Side-chain substitutions in a nanobody against a molybdopterin synthase subunit

The target is the sulfur carrier subunit of molybdopterin synthase from Pseudomonadota. Its site is a largely hydrophobic patch of strands and loops bordered by charged side chains. No binding measurements enter this account; all structures and effects are predicted.

Target: MVTLLYFASLRESLACSREQVALPSGSPTVAALLEQLRSRDARWSEAFAPGKNFRIAVNQQMANATTALKTGDEIAFFPPVTGG

Starting nanobody: QVQLVESGGGLAKPGGSLRLSCVATGTDFPIDFMGWYRQAPGKDRELVAEISIDGSTTYADSVKGRFTISRDDAKNAVYLQMSDLKSEDTAVYYCNIPIFIATPRFEGYRRYWGQGTRVTVSS

Predicted starting complex, target first:
């Protein structure tokens, strides 16, 4: 099981702030988790669509699609940074 | 810098009540999650309760129906009303907020913790 946190506009779009989910079998990565999330419905598929520039942290370290995951990890998702 | 100041801990008898408070300073942006964790002697730190800015809450099974988390966004404060206290609630309670900071030169995510407030439940 891993804990997922959704920040700011992602939380609003998904109507979800926090959940626990089972990891896919094997040696899952953030990419595998994202595919699982995208498969839920259109809202989730749109929020995490390829080309969206959301940001990801695993255990308080910024991460990417190739980052490995394990039981007990915390994954946080943030909407794109809006710079000046 | 972000700072968390906890208060409200102390001694209680079984069945009693305490109200913990925590005020966050050093932020000028909305705080998505505010929460309370606890650590009993010899145990790992565990989530007690967390409240999202939209009002949704999460509670540990061991405290459901007895503890209530709330927040006051005007004060950047989070509260834990503890009722029907039991000896197993004895622990150091920590306020926690997770923060994402992004600037053109820096991007980071971390949880900030208070120093803790001790709650002791004994006869």
């Amino acid at each position: 099981m891993v804990t997922l946190l959704y920040f700011a506009s992602l939380r609003e779009s998904l109507a979800c702030s926090r959940e626990q989910v089972a990891l896919p079998s094997g040696s899952p990565t953030v990419a595998a988790l994202l595919e699982q999330l995208r498969s839920r419905d259109a809202r989730w598929s749109e929020a995490f669509a390829p080309g969206k520039n959301f940001r990801i942290a695993v255990n308080q370290q910024m991460a990417n699609a190739t980052t490995a995951l394990k039981t007990g990890d915390e994954i946080a998702f943030f909407p794109p940074v809006t710079g000046g | 810098q972000v700072q968390l100041v906890e208060s409200g801990g102390g001694l209680a008898k079984p069945g009693g009540s305490l109200r913990l408070s925590c005020v966050a300073t050093g932020t000028d942006f909305p705080i998505d999650f505010m929460g309370w964790y606890r650590q009993a002697p010899g145990k790992d730190r565990e989530l007690v309760a967390e409240i999202s800015i939209d009002g949704s809450t999460t509670y540990a099974d061991s405290v459901k129906g007895r503890f209530t988390i709330s927040r006051d966004d005007a004060k950047n404060a989070v509260y834990l009303q503890m009722s029907d206290l039991k000896s197993e609630d004895t622990a150091v309670y920590y306020c926690n907020i997770p923060i994402f900071i992004a600037t053109p030169r820096f991007e980071g995510y971390r949880r900030y913790w208070g120093q803790g407030t001790r709650v002791t439940v004994s006869s």

Numbering is sequential along each chain, not by an antibody scheme. The nanobody initially covers target Phe7 and Phe78, with salt bridges to target Arg11, Arg18, Arg55 and Glu74. Each trial alters the parent, the best design so far. Substituted residues belong to the binder, and the partners they touch belong to the target.

Trial 1 makes p.Pro98Tyr + p.Phe100Gly in CDR3. Pro98 rests on target Phe7, and Phe100 against Arg55, Met62, Phe78 and Val81. With this pair, predicted binding comes out far weaker than the parent's. No reliable placement emerges, so new contacts cannot be described. Removing the ring at 100 or crowding position 98 could be responsible.

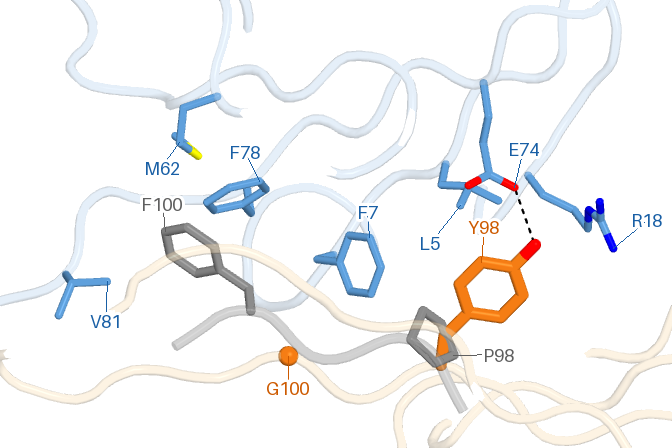
The p.Pro98Tyr + p.Phe100Gly site near target Phe7, Phe78 and Val81, with old side chains gray, new ones orange and target residues blue. These views use one predicted model apiece and draw its polar contacts as dashes; the text goes by what most predictions agree on, which may be fewer bonds.

Trial 2 makes p.Phe33Tyr + p.Pro98Phe + p.Phe100Met, revisiting those positions along with CDR1's Phe33, which touches target Leu5, Tyr6, Phe7 and Ser17. The set leaves the modelled hold looser. Tyr33 adds hydrogen bonds, Phe98 reaches Leu5 and Phe7, and Met100 meets Phe7, Phe78 and Val81. Binder Ser56, however, loses its bond to target Ser17, perhaps because the bulkier residues shift the fit.

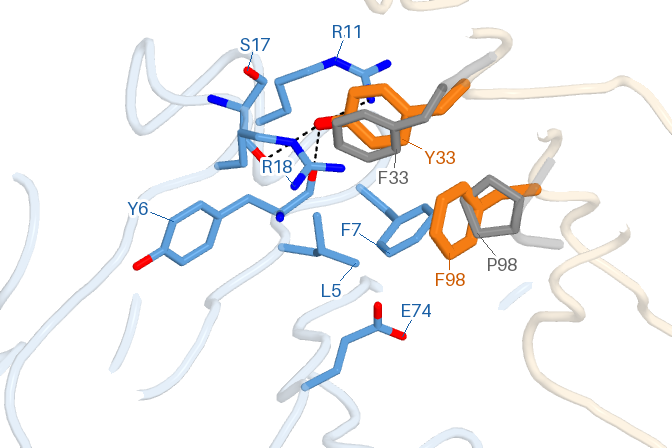
Substitutions p.Phe33Tyr + p.Pro98Phe near target Leu5, Phe7, Arg11 and Ser17.

Trial 3 makes p.Pro98Ile + p.Thr103Asp + p.Arg105His. Of the old residues, only Pro98 has a steady contact, with target Phe7. For this variant, predicted affinity rises, and it becomes the parent. Ile98 stays on Phe7, Asp103 grazes Val81 and His105 remains free. Binder Phe100 moves from target Arg55 and Met62 toward Phe7 and Ala8. Better hydrophobic packing is plausible, although no substitution is tested alone.

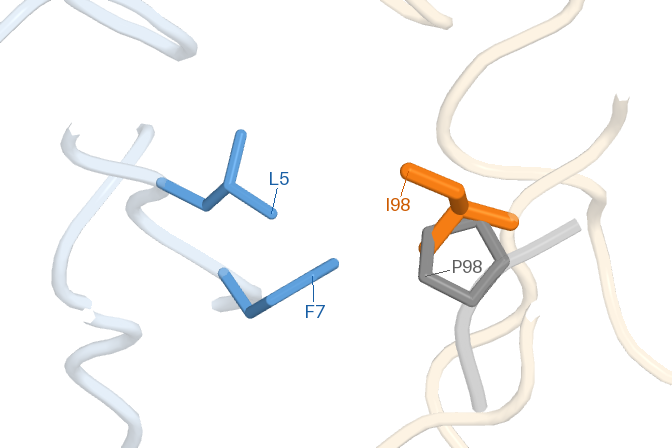
Substitution p.Pro98Ile beside target Leu5 and Phe7.

Trial 4 makes p.Pro104Gly + p.Phe106Tyr + p.Glu107Pro. Pro104 touches target Val81 and Gly83, Phe106 has no steady partner, and Glu107 contacts Met62 and forms a salt bridge with Arg55. The computed result is essentially no change, and the parent stays. Gly104 bonds backbone to backbone with Thr82, Tyr106 settles among Arg55, Met62, Phe78, Pro80 and Val81, and Pro107 meets Gln60 and Phe78. These gains may offset the lost salt bridge.

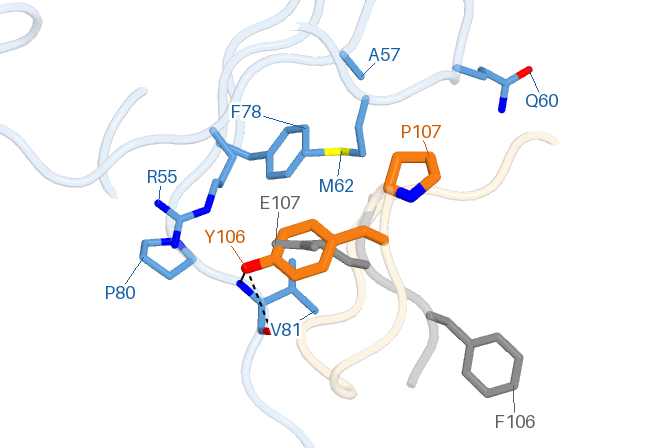
Substitutions p.Phe106Tyr + p.Glu107Pro near target Arg55, Gln60, Met62 and Phe78.

Trial 5 makes p.Asp32Asn + p.Ser52Thr + p.Phe100Leu + p.Ile101Gly. Asp32 touches target Phe7, Ser52 hydrogen-bonds to Ser17, Phe100 spans Phe7, Ala8, Phe78 and Val81, and Ile101 brushes Val81. Given these changes, the variant is expected to fall far short of the parent. Leu100 no longer reaches Ala8, and both Thr52 and binder Ser56 lack bonds to Ser17. Thinner packing and lost polar contacts may both contribute.

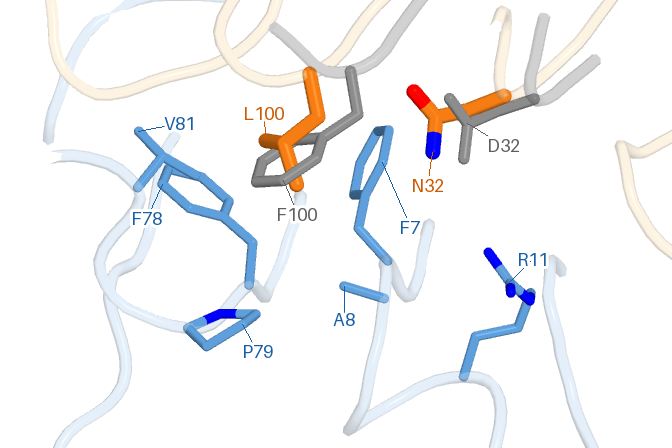
Substitutions p.Asp32Asn + p.Phe100Leu near target Phe7, Ala8, Arg11 and Phe78.

Trial 6 makes p.Asp32Gln + p.Pro104Leu + p.Glu107Leu + p.Arg111Gly. The first three old residues make the contacts just described, while Arg111 pairs with target Glu74. With these substitutions, predicted binding comes out much weaker. The complex cannot be modelled with confidence. Removing the salt bridges to Arg55 and Glu74 together is one possible cause.

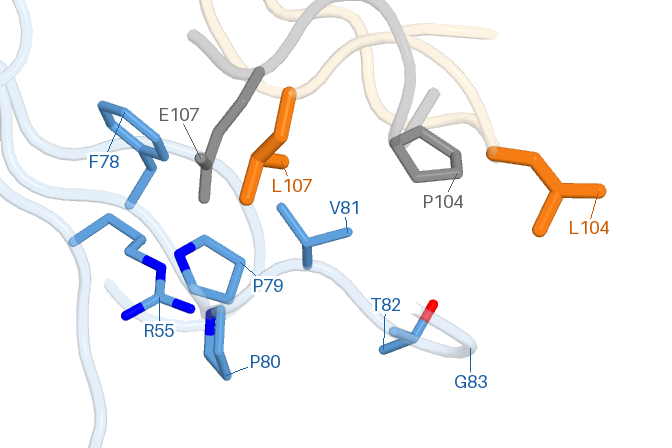
Substitutions p.Pro104Leu + p.Glu107Leu near target Arg55, Val81 and Gly83.

Trial 7 makes p.Pro104Gly + p.Phe106Tyr, replacing the proline on target Val81 and Gly83 and the unengaged phenylalanine. The pair leaves the predicted hold looser. Both new residues merely skim Val81, which binder Glu107 now engages and Phe100 releases. Trial 4 differs only by Pro107, suggesting that proline there helps this version of the loop seat Tyr106.

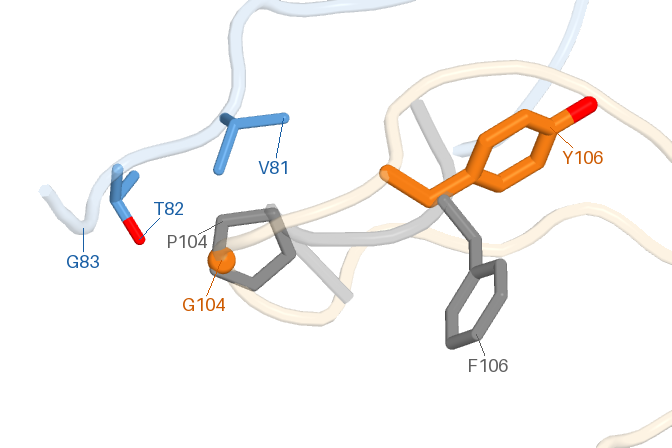
Substitutions p.Pro104Gly + p.Phe106Tyr near target Val81, Thr82 and Gly83.

Trial 8 makes p.Ser52Ala + p.Pro104Ala + p.Glu107Leu + p.Arg110Tyr. The old residues respectively engage target Ser17, Val81 and Gly83, Arg55 and Met62, and, faintly, Gln60. For this variant, computed affinity falls. Ala52 lacks the hydrogen-bonding hydroxyl, Ala104 loses steady contact and Tyr110 stays marginal. Leu107 lies against Arg55, Phe78 and Val81, apparently without repaying the losses.

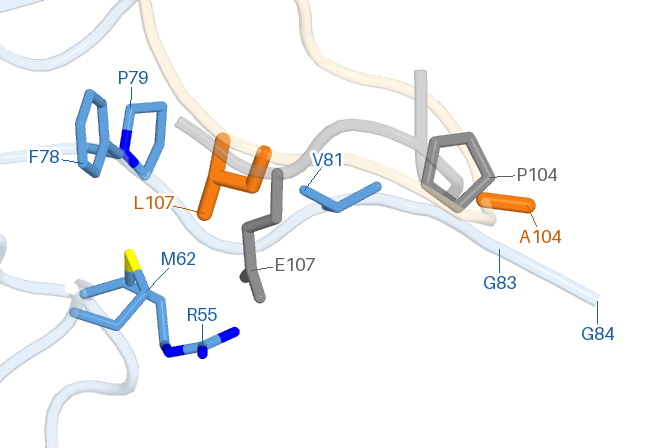
Substitutions p.Pro104Ala + p.Glu107Leu near target Arg55, Phe78 and Val81.

Trial 9 makes p.Glu107Asp + p.Tyr109Thr. Glu107 pairs with target Arg55, while Tyr109 covers Leu5, Phe7, Gln60 and Ala76 and hydrogen-bonds to Glu74. The prediction is a regression from the parent. Asp107 keeps the charge but loses the salt bridge, and Thr109 touches Phe7 and Phe78 without bonding to Glu74. Both are probably too short to reach the old polar partners.

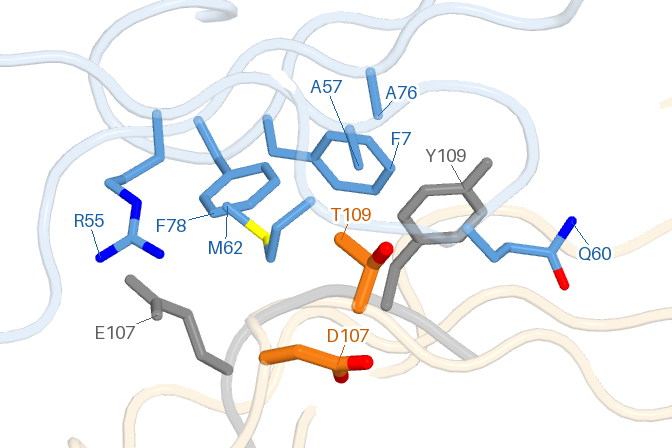
Substitutions p.Glu107Asp + p.Tyr109Thr near target Phe7, Arg55 and Phe78.

Trial 10 makes p.Phe33Lys + p.Asp103Leu + p.Glu107Ile + p.Arg110His. Phe33 covers target Leu5, Phe7, Ser17 and Arg18, Glu107 pairs with Arg55, and Asp103 and Arg110 lightly touch Val81 and Gln60, respectively. Given this set, the variant is expected to roughly equal the parent, which is retained. Lys33 still meets Leu5 and Phe7 and bonds to Tyr6 and Ser17, but approaches the like-charged Arg11. Ile107 contacts Arg55, Phe78 and Val81, and binder Asp54 gains a salt bridge to Arg11. Gains and losses seem to cancel.

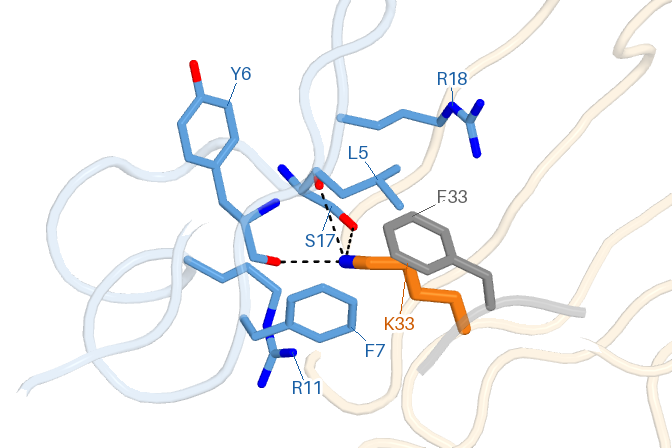
Substitution p.Phe33Lys near target Leu5, Phe7, Arg11 and Ser17.

Trial 11 makes p.Ile101Arg + p.Phe106Tyr. Ile101 only grazes target Val81, and Phe106 has no steady partner. With this pair, predicted binding comes out stronger, and the variant becomes the parent. Arg101 lies against Val81 and bonds to the Pro79 backbone, while Tyr106 touches Met62 and bonds to the Gln60 backbone. Adding hydrogen-bonding groups at underused positions likely anchors the loop.

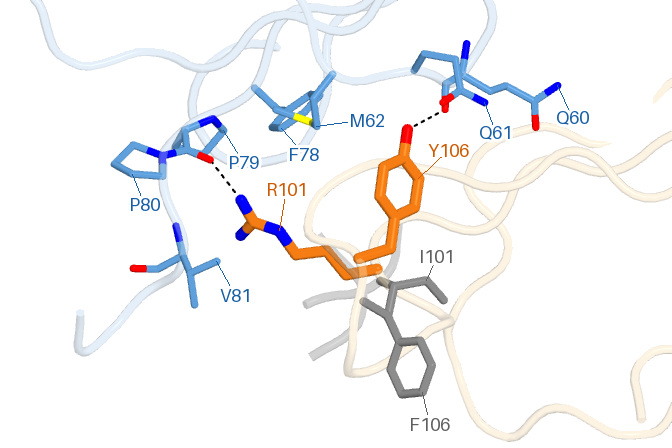
Substitutions p.Ile101Arg + p.Phe106Tyr near target Gln60, Met62, Pro79 and Val81.

Trial 12 makes p.Glu50Asn + p.Glu107Pro. These glutamates form salt bridges with target Arg18 and Arg55, respectively. The pair leaves the modelled hold far looser. Both replacements barely reach those arginines, and binder Arg101 and Tyr106 lose their bonds to the target backbone. Lost charge pairing and a reshaped loop could each matter.

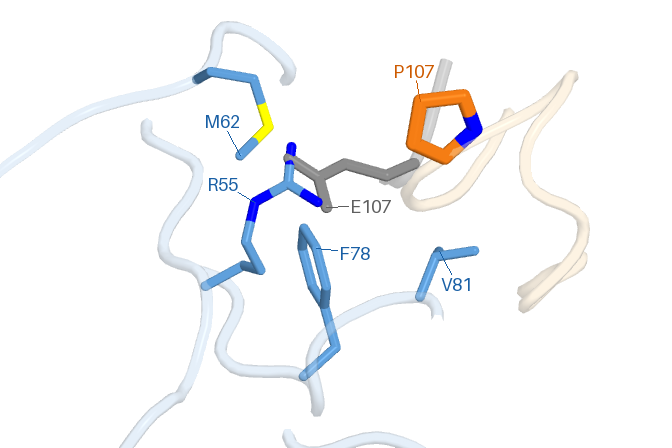
Substitution p.Glu107Pro near target Arg55, Met62 and Phe78.

Trial 13 makes p.Arg101Thr + p.Tyr106Leu + p.Arg111Lys. The old residues bond to the target backbone at Pro79 (Arg101) and Gln60 (Tyr106 and Arg111), and Arg111 also pairs with Glu74. For this variant, predicted affinity falls sharply. Lys111 preserves the salt bridge, but Thr101 and Leu106 have no lasting contacts, which points to those two positions as the likelier cause.

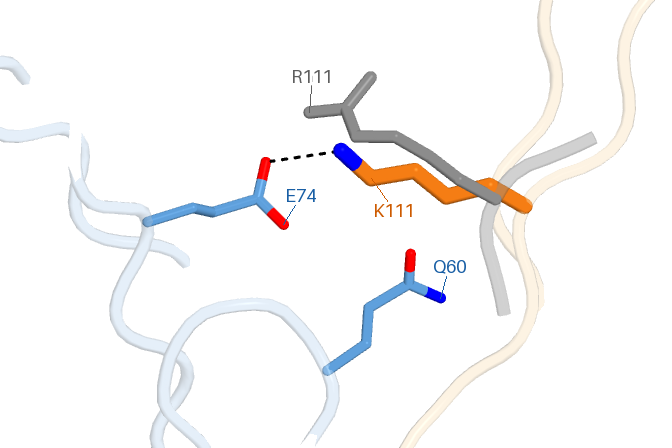
Substitution p.Arg111Lys beside target Gln60 and Glu74.

Trial 14 makes p.Phe29Tyr + p.Arg101Lys + p.Pro104Gly + p.Glu107Pro. Phe29 and Pro104 have no steady partners in this parent, Arg101 engages target Pro79 and Val81, and Glu107 engages Arg55 and Met62. The computed result is an improvement, and all four are carried forward. Tyr29 stays free and Lys101 only brushes Val81, but Pro107 rests on Gln60 and Met62. Binder Ala102, Gly104 and Tyr106 bond backbone to backbone with target Thr82, Gly83 and Gly84, respectively. Flexible glycine and rigid proline may together fit the loop to this C-terminal tail. Trial 4 has the same residues at 104, 106 and 107 without a gain, so context evidently matters.

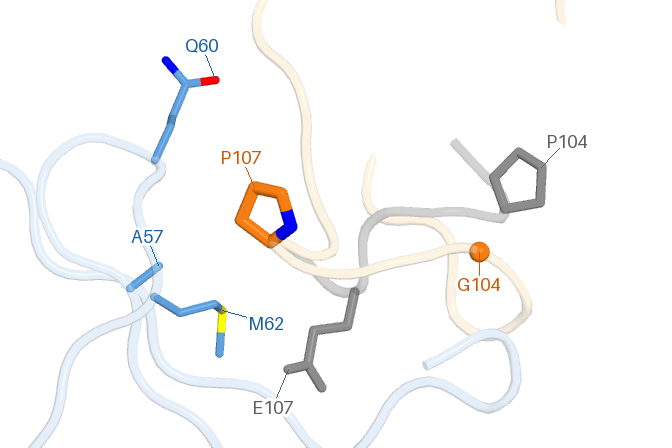
Substitutions p.Pro104Gly + p.Glu107Pro, with the earlier binder superposed on the variant's pose and target Ala57, Gln60 and Met62 drawn.

Trial 15 makes p.Tyr106Phe + p.Pro107Leu. Tyr106 now nestles among target Arg55, Met62, Phe78, Val81 and Gly84, hydrogen-bonding to Arg55 and the tail backbone, while Pro107 touches Gln60 and Met62. Given this pair, the variant is expected to fall far short of the parent. Leu107 keeps those partners and adds Gln61, but Phe106 disengages, and binder Gly104 and His105 release target Gly83. The hydroxyl, the proline or both probably hold the loop in place.

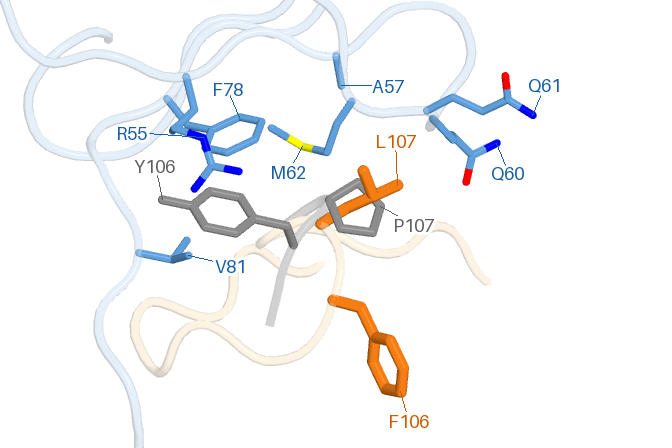
Substitutions p.Tyr106Phe + p.Pro107Leu near target Arg55, Gln60, Met62 and Phe78.

Trial 16 makes p.Lys101Pro + p.Ala102Thr. Lys101 skims target Val81, and Ala102 bonds through its backbone to Thr82. With this pair, predicted binding comes out far weaker. Both new residues touch the tail only lightly, and the bonds to Thr82 and Gly83 disappear. Proline and branched threonine restrict backbone shape, which may pull the loop out of register.

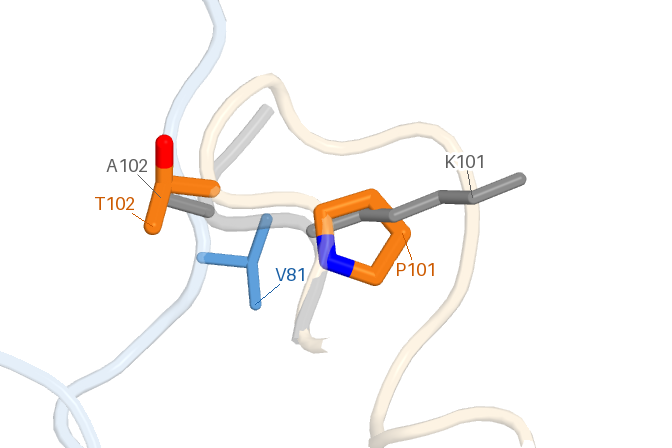
Substitutions p.Lys101Pro + p.Ala102Thr beside target Val81.

The best design is that of trial 14, which builds on trials 3 and 11. It is predicted to bind far better than the start, with a confidently modelled interface.

Final nanobody: QVQLVESGGGLAKPGGSLRLSCVATGTDYPIDFMGWYRQAPGKDRELVAEISIDGSTTYADSVKGRFTISRDDAKNAVYLQMSDLKSEDTAVYYCNIIIFKADGHYPGYRRYWGQGTRVTVSS

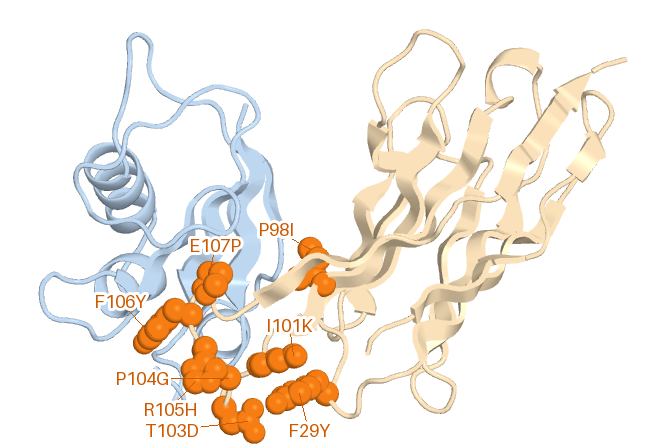
The final complex, with the target pale blue, the binder pale orange and side chains that differ from the start as orange spheres.

The predictions favor hydrophobic cover for target Phe7 and Phe78: isoleucine at binder position 98, phenylalanine at 100, and a tyrosine at 109 that also reaches Glu74. Binder Phe33 adds to this cover, although lysine is tolerated in one combination. At the rim, the favored design sets Asp32 and Glu50 against target Arg11 and Arg18, Arg111 against Glu74, and Ser52 and Ser56 against Ser17. For the target's tail, the predictions favor a loop with small Ala102 and Gly104, hydroxyl-bearing Tyr106 and rigid Pro107, a proline whose value depends on its neighbors.

They disfavor combinations that put aromatic rings at 98, remove the ring at 100 or 109, strip several rim salt bridges, or stiffen positions 101 and 102. Because every trial changes several residues, these preferences are firmer for the combinations than for any single side chain.